Scientist: The target is the gene 4.5 protein of Enterobacteria phage T3.

Its sequence is: MSKSIKHANTIRLPDTADQFARRVHINVRGEKVTMVYRWKDHKSPKAHTQRMTLDDKQVGRLMGALTMAADNVVGDNRERLVEFGAGMQEIIEK

The starting minibinder is: QNLPDKFSKEFKRQFELVLSSKVSKKEKKKIIKEIAKTSSNSEIRYLMMALVFRGDKKTFKFLLKEVKKQ

The predicted pose of the binder on its target:
Amino acid sequence: MSKSIKHANTIRLPDTADQFARRVHINVRGEKVTMVYRWKDHKSPKAHTQRMTLDDKQVGRLMGALTMAADNVVGDNRERLVEFGAGMQEIIEK
Amino acid sequence: QNLPDKFSKEFKRQFELVLSSKVSKKEKKKIIKEIAKTSSNSEIRYLMMALVFRGDKKTFKFLLKEVKKQ
């Protein structure tokens, strides 16, 4: 069977001043993880797309870096920990 | 597992027990209640990460429930 894209998760993000309909797709393609950022601006009806394909080491580095950054940002704020956990729960329950 | 040195020895032991296949669900819940009451946010987040990595949906859900109570 030929390789196919498995859509694992879509994370929707709020609008910014100049980027709308923002979303990150985390997909599995073959034996690698892809991250696809899509967004629209005011000028074009078509979404802009940036894609990264990550091997196992690169996925590990990205996850580690995000964890350390979240640790710094969450700090001692219990409410922020709960929001962090709620986001993780949404992913794991799919 | 190599948890950060700053984490308490008590938490490191609790972490291993919650992730162990040899520990009953009832005992894991007891430990998780204690973690939610006494552990730092950093410690709890590491446990959340470990549970997500393992795909342990039920344990994760219970942990978050207990954390919300605090």

Every structure and outcome here is a computational prediction about the interface, not a measurement.

The first candidate has leucine in place of Arg45 and glutamine in place of Leu64. What happens?

Colleague: Arg45 salt-bridges target Asp71 and touches Ala70 and Phe84; Leu64 rests against target Gly85 and Gln89. The pair is predicted to improve binding and becomes the incumbent. Leu45 meets target Ala70, Asp71 and Leu81, while Gln64 hydrogen-bonds to the target's Val82 backbone. Either gain might outweigh the lost salt bridge.

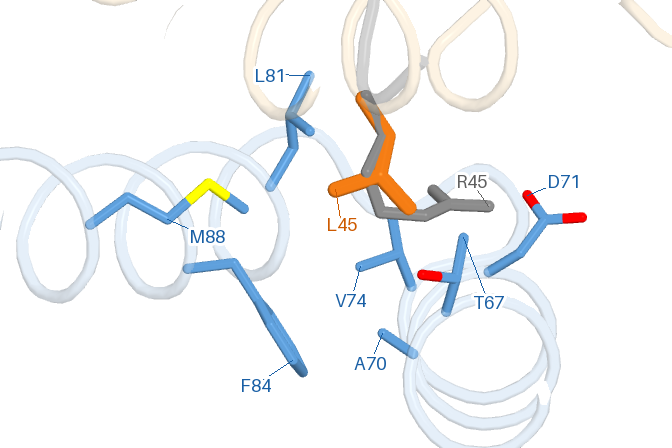
Leucine (orange) in place of Arg45 (gray), with target residues including Ala70, Asp71 and Leu81 in blue. These views use one predicted model apiece and draw its polar contacts as dashes; the description keeps to bonds found in a majority of the models.

Scientist: What about tyrosine in place of Met48 and methionine in place of Gln64?

Colleague: Met48 touches target Leu81 and Gly85, and Gln64 makes that backbone bond. Predicted binding is weaker. Tyrosine adds target Phe84 and methionine meets target Gly85 and Ala86, but the bond disappears, a plausible cost.

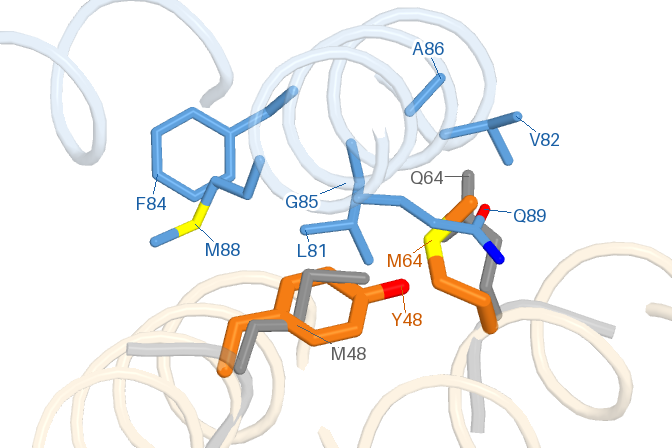
Tyrosine in place of Met48 and methionine in place of Gln64, near target Val82, Phe84 and Gly85.

Scientist: And histidine in place of Lys61?

Colleague: Lys61 only grazes target Gln89 and Glu93. Predicted binding is essentially unchanged, so lysine stays. Histidine hydrogen-bonds to Gln89, perhaps gaining little over bonding to water.

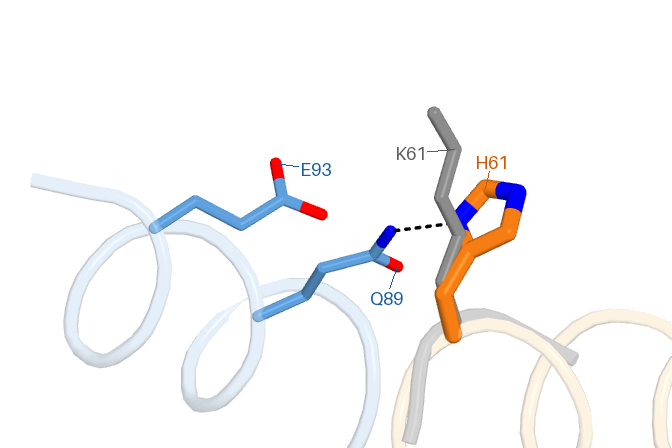
Histidine in place of Lys61, beside target Gln89 and Glu93.

Scientist: Lysine in place of Ser42, with leucine in place of Gln64?

Colleague: Ser42 hydrogen-bonds to target Asp71, and Gln64 to target Val82. This candidate is predicted to impair binding. Lysine salt-bridges Asp71, but binder Leu45 loses that contact, and Leu64 cannot supply the backbone bond. Either mutation could be responsible.

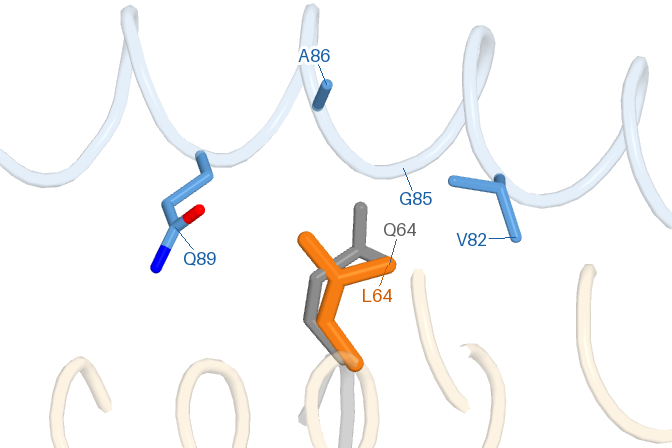
Leucine in place of Gln64, near target Val82, Gly85 and Gln89.

Scientist: What does glutamine in place of Met49 do?

Colleague: Met49 lies against target Met88. Predicted binding is slightly stronger, and the mutation is kept. Glutamine preserves that contact and hydrogen-bonds to target Thr67, so its amide probably suits the neighboring hydroxyl.

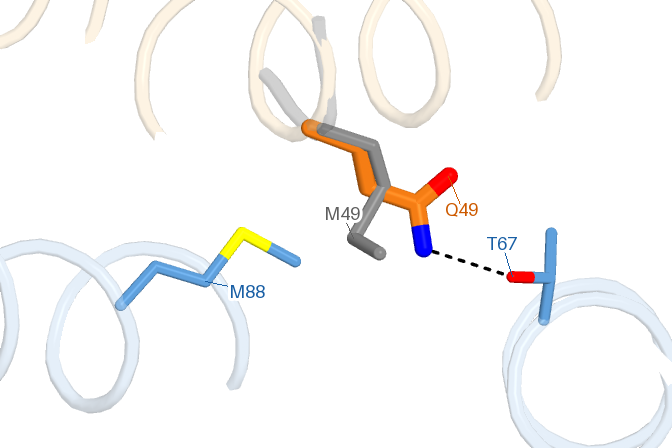
Glutamine in place of Met49, with target Thr67 and Met88.

Scientist: How about tyrosine in place of Ser42, isoleucine in place of Val52 and histidine in place of Phe60?

Colleague: Ser42 bonds to target Asp71. Val52 and Phe60 both cover target Met88 and Ile92, with Phe60 also reaching target Gly85 and Gln89. Predicted binding is far weaker. The binder cannot be placed reliably, so no contacts explain the loss.

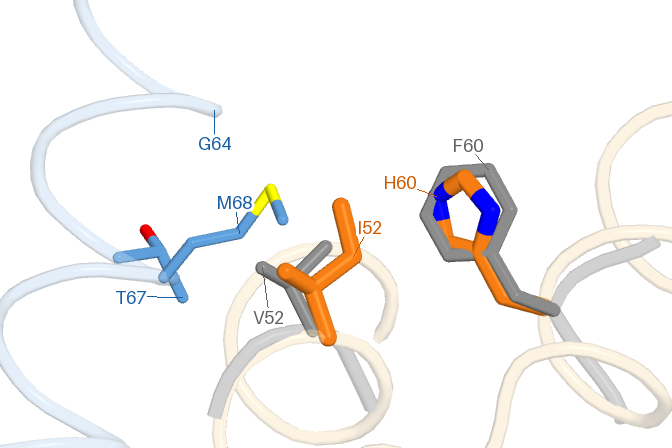
Isoleucine in place of Val52 and histidine in place of Phe60, with the old binder overlaid on the new pose near target Gly64, Thr67 and Met68.

Scientist: Glutamate in place of Ser39 and isoleucine in place of Val67?

Colleague: Ser39 brushes target Arg78; Val67 touches target Arg78 and Leu81. Predicted binding holds level, and the incumbent stays. Glu39 makes a backbone hydrogen bond with Arg78, while isoleucine exchanges Arg78 for target Val82, apparently with no net benefit.

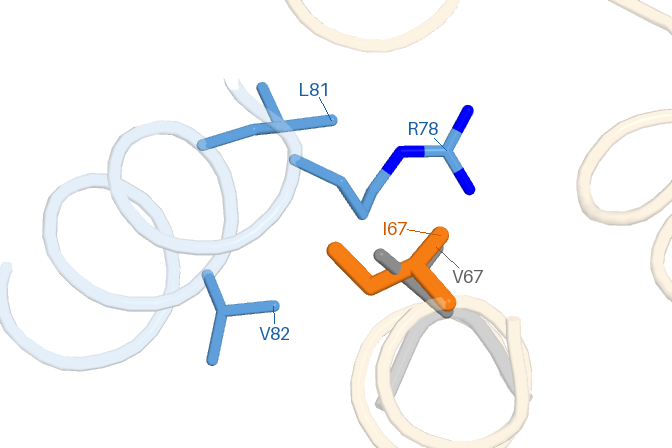
Isoleucine in place of Val67, beside target Arg78, Leu81 and Val82.

Scientist: What follows from glutamate in place of Lys57 and glutamine in place of Val67?

Colleague: Lys57 rests on target Ile92 and Glu93, and Val67 on target Arg78 and Leu81. The mutations are predicted to impair binding. Glu57 puts a negative charge near Glu93, suggesting repulsion, though glutamine's loss of Arg78 may contribute.

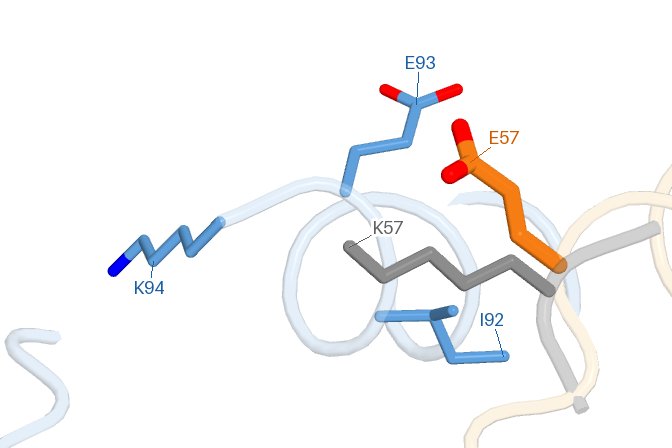
Glutamate in place of Lys57, near target Ile92, Glu93 and Lys94.

Scientist: Aspartate in place of Glu34, arginine in place of Lys61 and glutamine in place of Glu66?

Colleague: Neither glutamate has a lasting target contact, and Lys61 only skims target Gln89 and Glu93. The candidate is predicted to improve binding slightly, and all three mutations join the incumbent. Arg61 salt-bridges Glu93, a plausible reason, although its effect is not isolated.

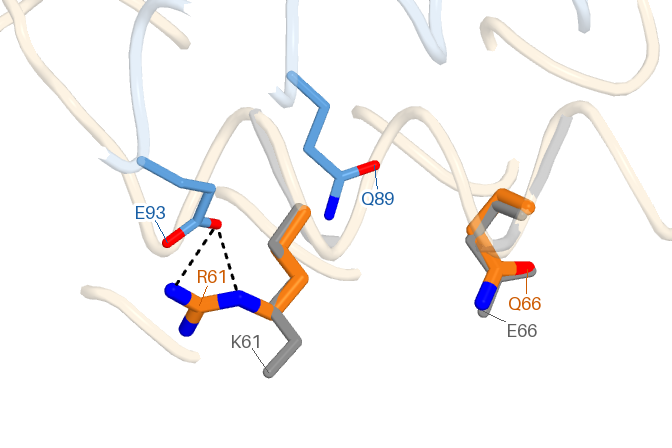
Arginine in place of Lys61 and glutamine in place of Glu66, with target Gln89 and Glu93.

Scientist: And phenylalanine in place of Met48, with methionine in place of Gln49?

Colleague: Met48 contacts target Leu81, Gly85 and Met88; Gln49 bonds to target Thr67. Predicted binding is much weaker. Phenylalanine keeps the same partners, but the Thr67 bond goes, as does binder Ala36's backbone bond to target Arg78. Since glutamine brings only a slight gain alone, the rigid ring may also fit poorly.

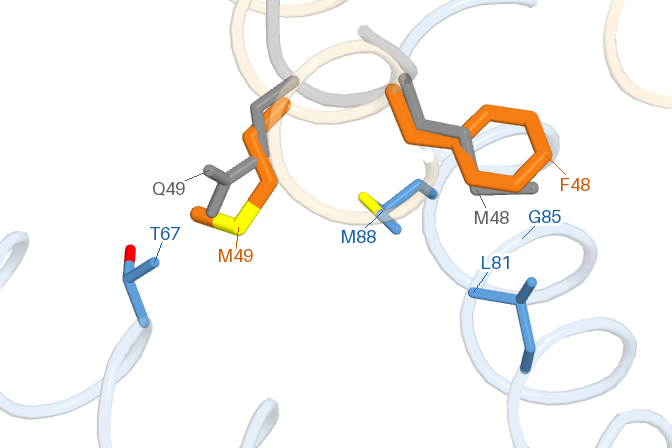
Phenylalanine in place of Met48 and methionine in place of Gln49, near target Thr67, Leu81, Gly85 and Met88.

Scientist: What about aspartate in place of Ser20 and glutamine in place of Ser42?

Colleague: Ser20, in a loop, has no regular target partner; Ser42 bonds to target Asp71. Predicted binding is weaker. Glutamine bonds to the target backbone at Asp71 and Gly75, yet binder Leu45 loses Asp71. A longer side chain may crowd this spot.

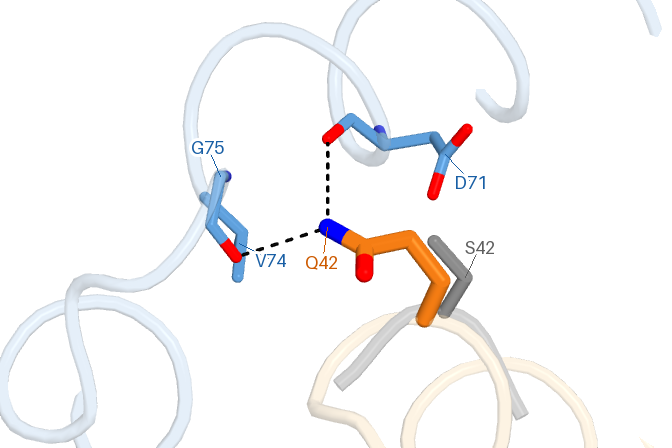
Glutamine in place of Ser42, beside target Asp71, Val74 and Gly75.

Scientist: Lysine in place of Arg13, glycine in place of Lys22 and glutamate in place of Lys65?

Colleague: None of the three consistently touches the target. Predicted binding is about the same, and the incumbent stands. The replacements make no stable contacts either, which probably explains it.

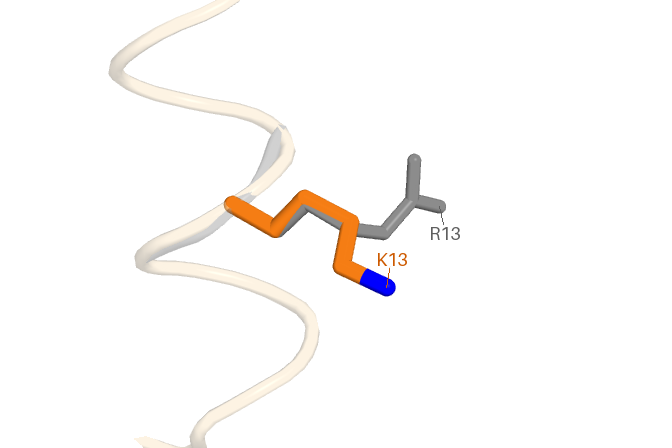
Lysine in place of Arg13, with no target residue near enough to show.

Scientist: How do arginine in place of Ser42, leucine in place of Gln49 and aspartate in place of Gln64 fare?

Colleague: The old residues hydrogen-bond to target Asp71, Thr67 and Val82, respectively. The combination is predicted to impair binding greatly. Arginine salt-bridges Asp71, but leucine only rests against target Thr67 and Met88, and aspartate hardly reaches the target. Losing both glutamine bonds may matter, as may arginine's bulk.

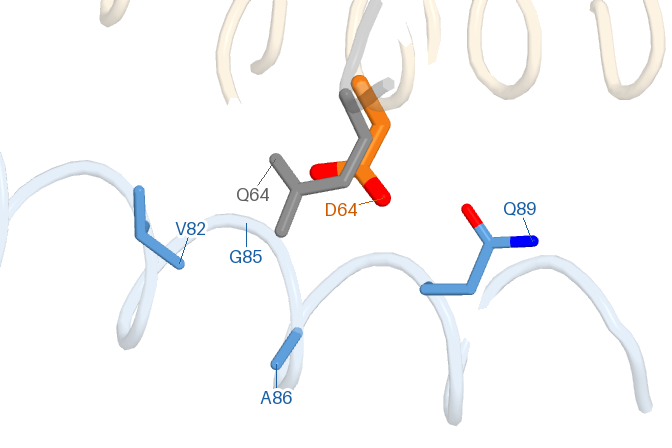
Aspartate in place of Gln64, near target Val82, Gly85, Ala86 and Gln89.

Scientist: Isoleucine in place of Asn41, tyrosine in place of Leu51 and histidine in place of Phe60?

Colleague: Asn41 bonds to target Arg78 and the Gly75 backbone, Leu51 grazes target Ile92, and Phe60 covers target Gly85, Met88 and Gln89. Predicted binding is weaker. Isoleucine stays in contact without either bond, tyrosine finds no steady partner, and histidine adds a bond to Gln89. The lost asparagine bonds or the more polar ring at position 60 could be the cause.

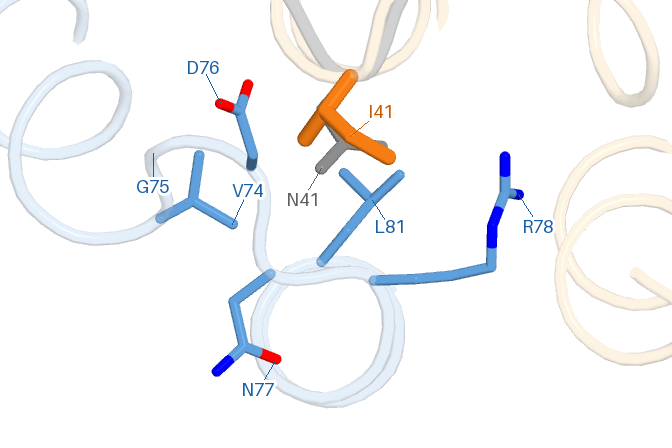
Isoleucine in place of Asn41, among target Val74, Gly75, Arg78 and Leu81.

Scientist: And valine in place of Met48, asparagine in place of Leu51 and threonine in place of Gln64?

Colleague: Met48 lies across target Leu81, Gly85 and Met88, Leu51 skims target Ile92, and Gln64 bonds to target Val82. These mutations are predicted to impair binding severely. No dependable bound arrangement emerges, so the idea that the shorter side chains cannot reach remains a guess.

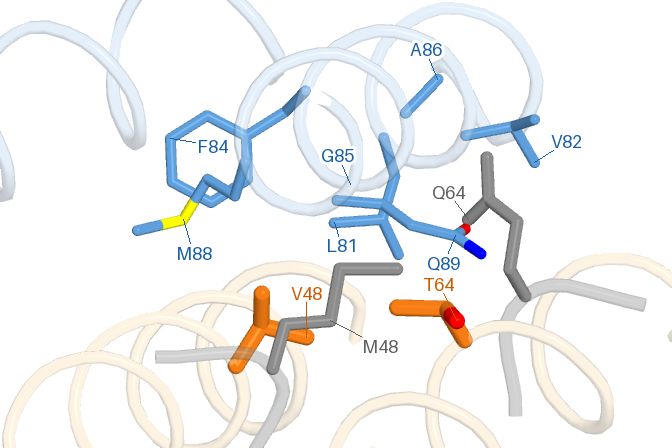
Valine in place of Met48 and threonine in place of Gln64, with target Leu81, Val82, Gly85 and Met88.

Scientist: Which design is best overall?

Colleague: The incumbent, which carries Asp34, Leu45, Gln49, Arg61, Gln64 and Gln66. Its predicted binding is far stronger than the starting design's, with moderate confidence in the modelled interface.

Its sequence is: QNLPDKFSKEFKRQFELVLSSKVSKKEKKKIIKDIAKTSSNSEILYLMQALVFRGDKKTFRFLQKQVKKQ

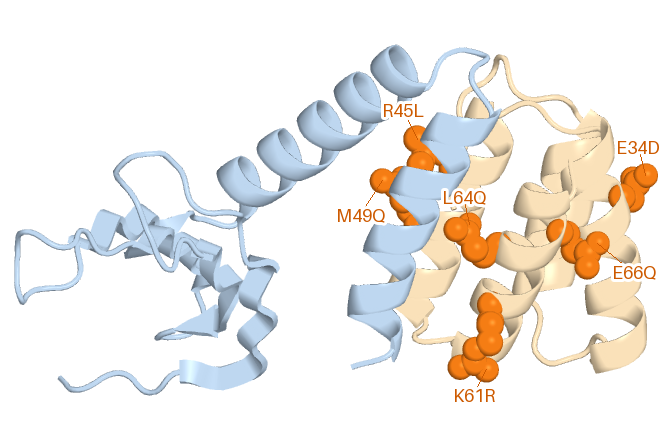
The final complex, with the target pale blue, the binder pale orange and side chains that differ from the start as orange spheres.

Scientist: What does this target want from a binder?

Colleague: The predictions favor a nonpolar face on the binder's third and fourth helices, with Leu45, flexible Met48, Val52 and Phe60 covering target Ala70, Leu81, Gly85 and Met88. Around it they favor well-placed polar groups: Asn41 for target Gly75 and Arg78, small Ser42 for target Asp71, Gln49 for target Thr67, Gln64 for the target's Val82 backbone, and Arg61 for target Glu93.

They disfavor candidates with larger residues at binder position 42, rings or valine at 48, histidine at 60, negative charge at 57, or no amide at 41 or 64. Those warnings all come from combined mutations; only Gln49's slight predicted benefit is seen in isolation.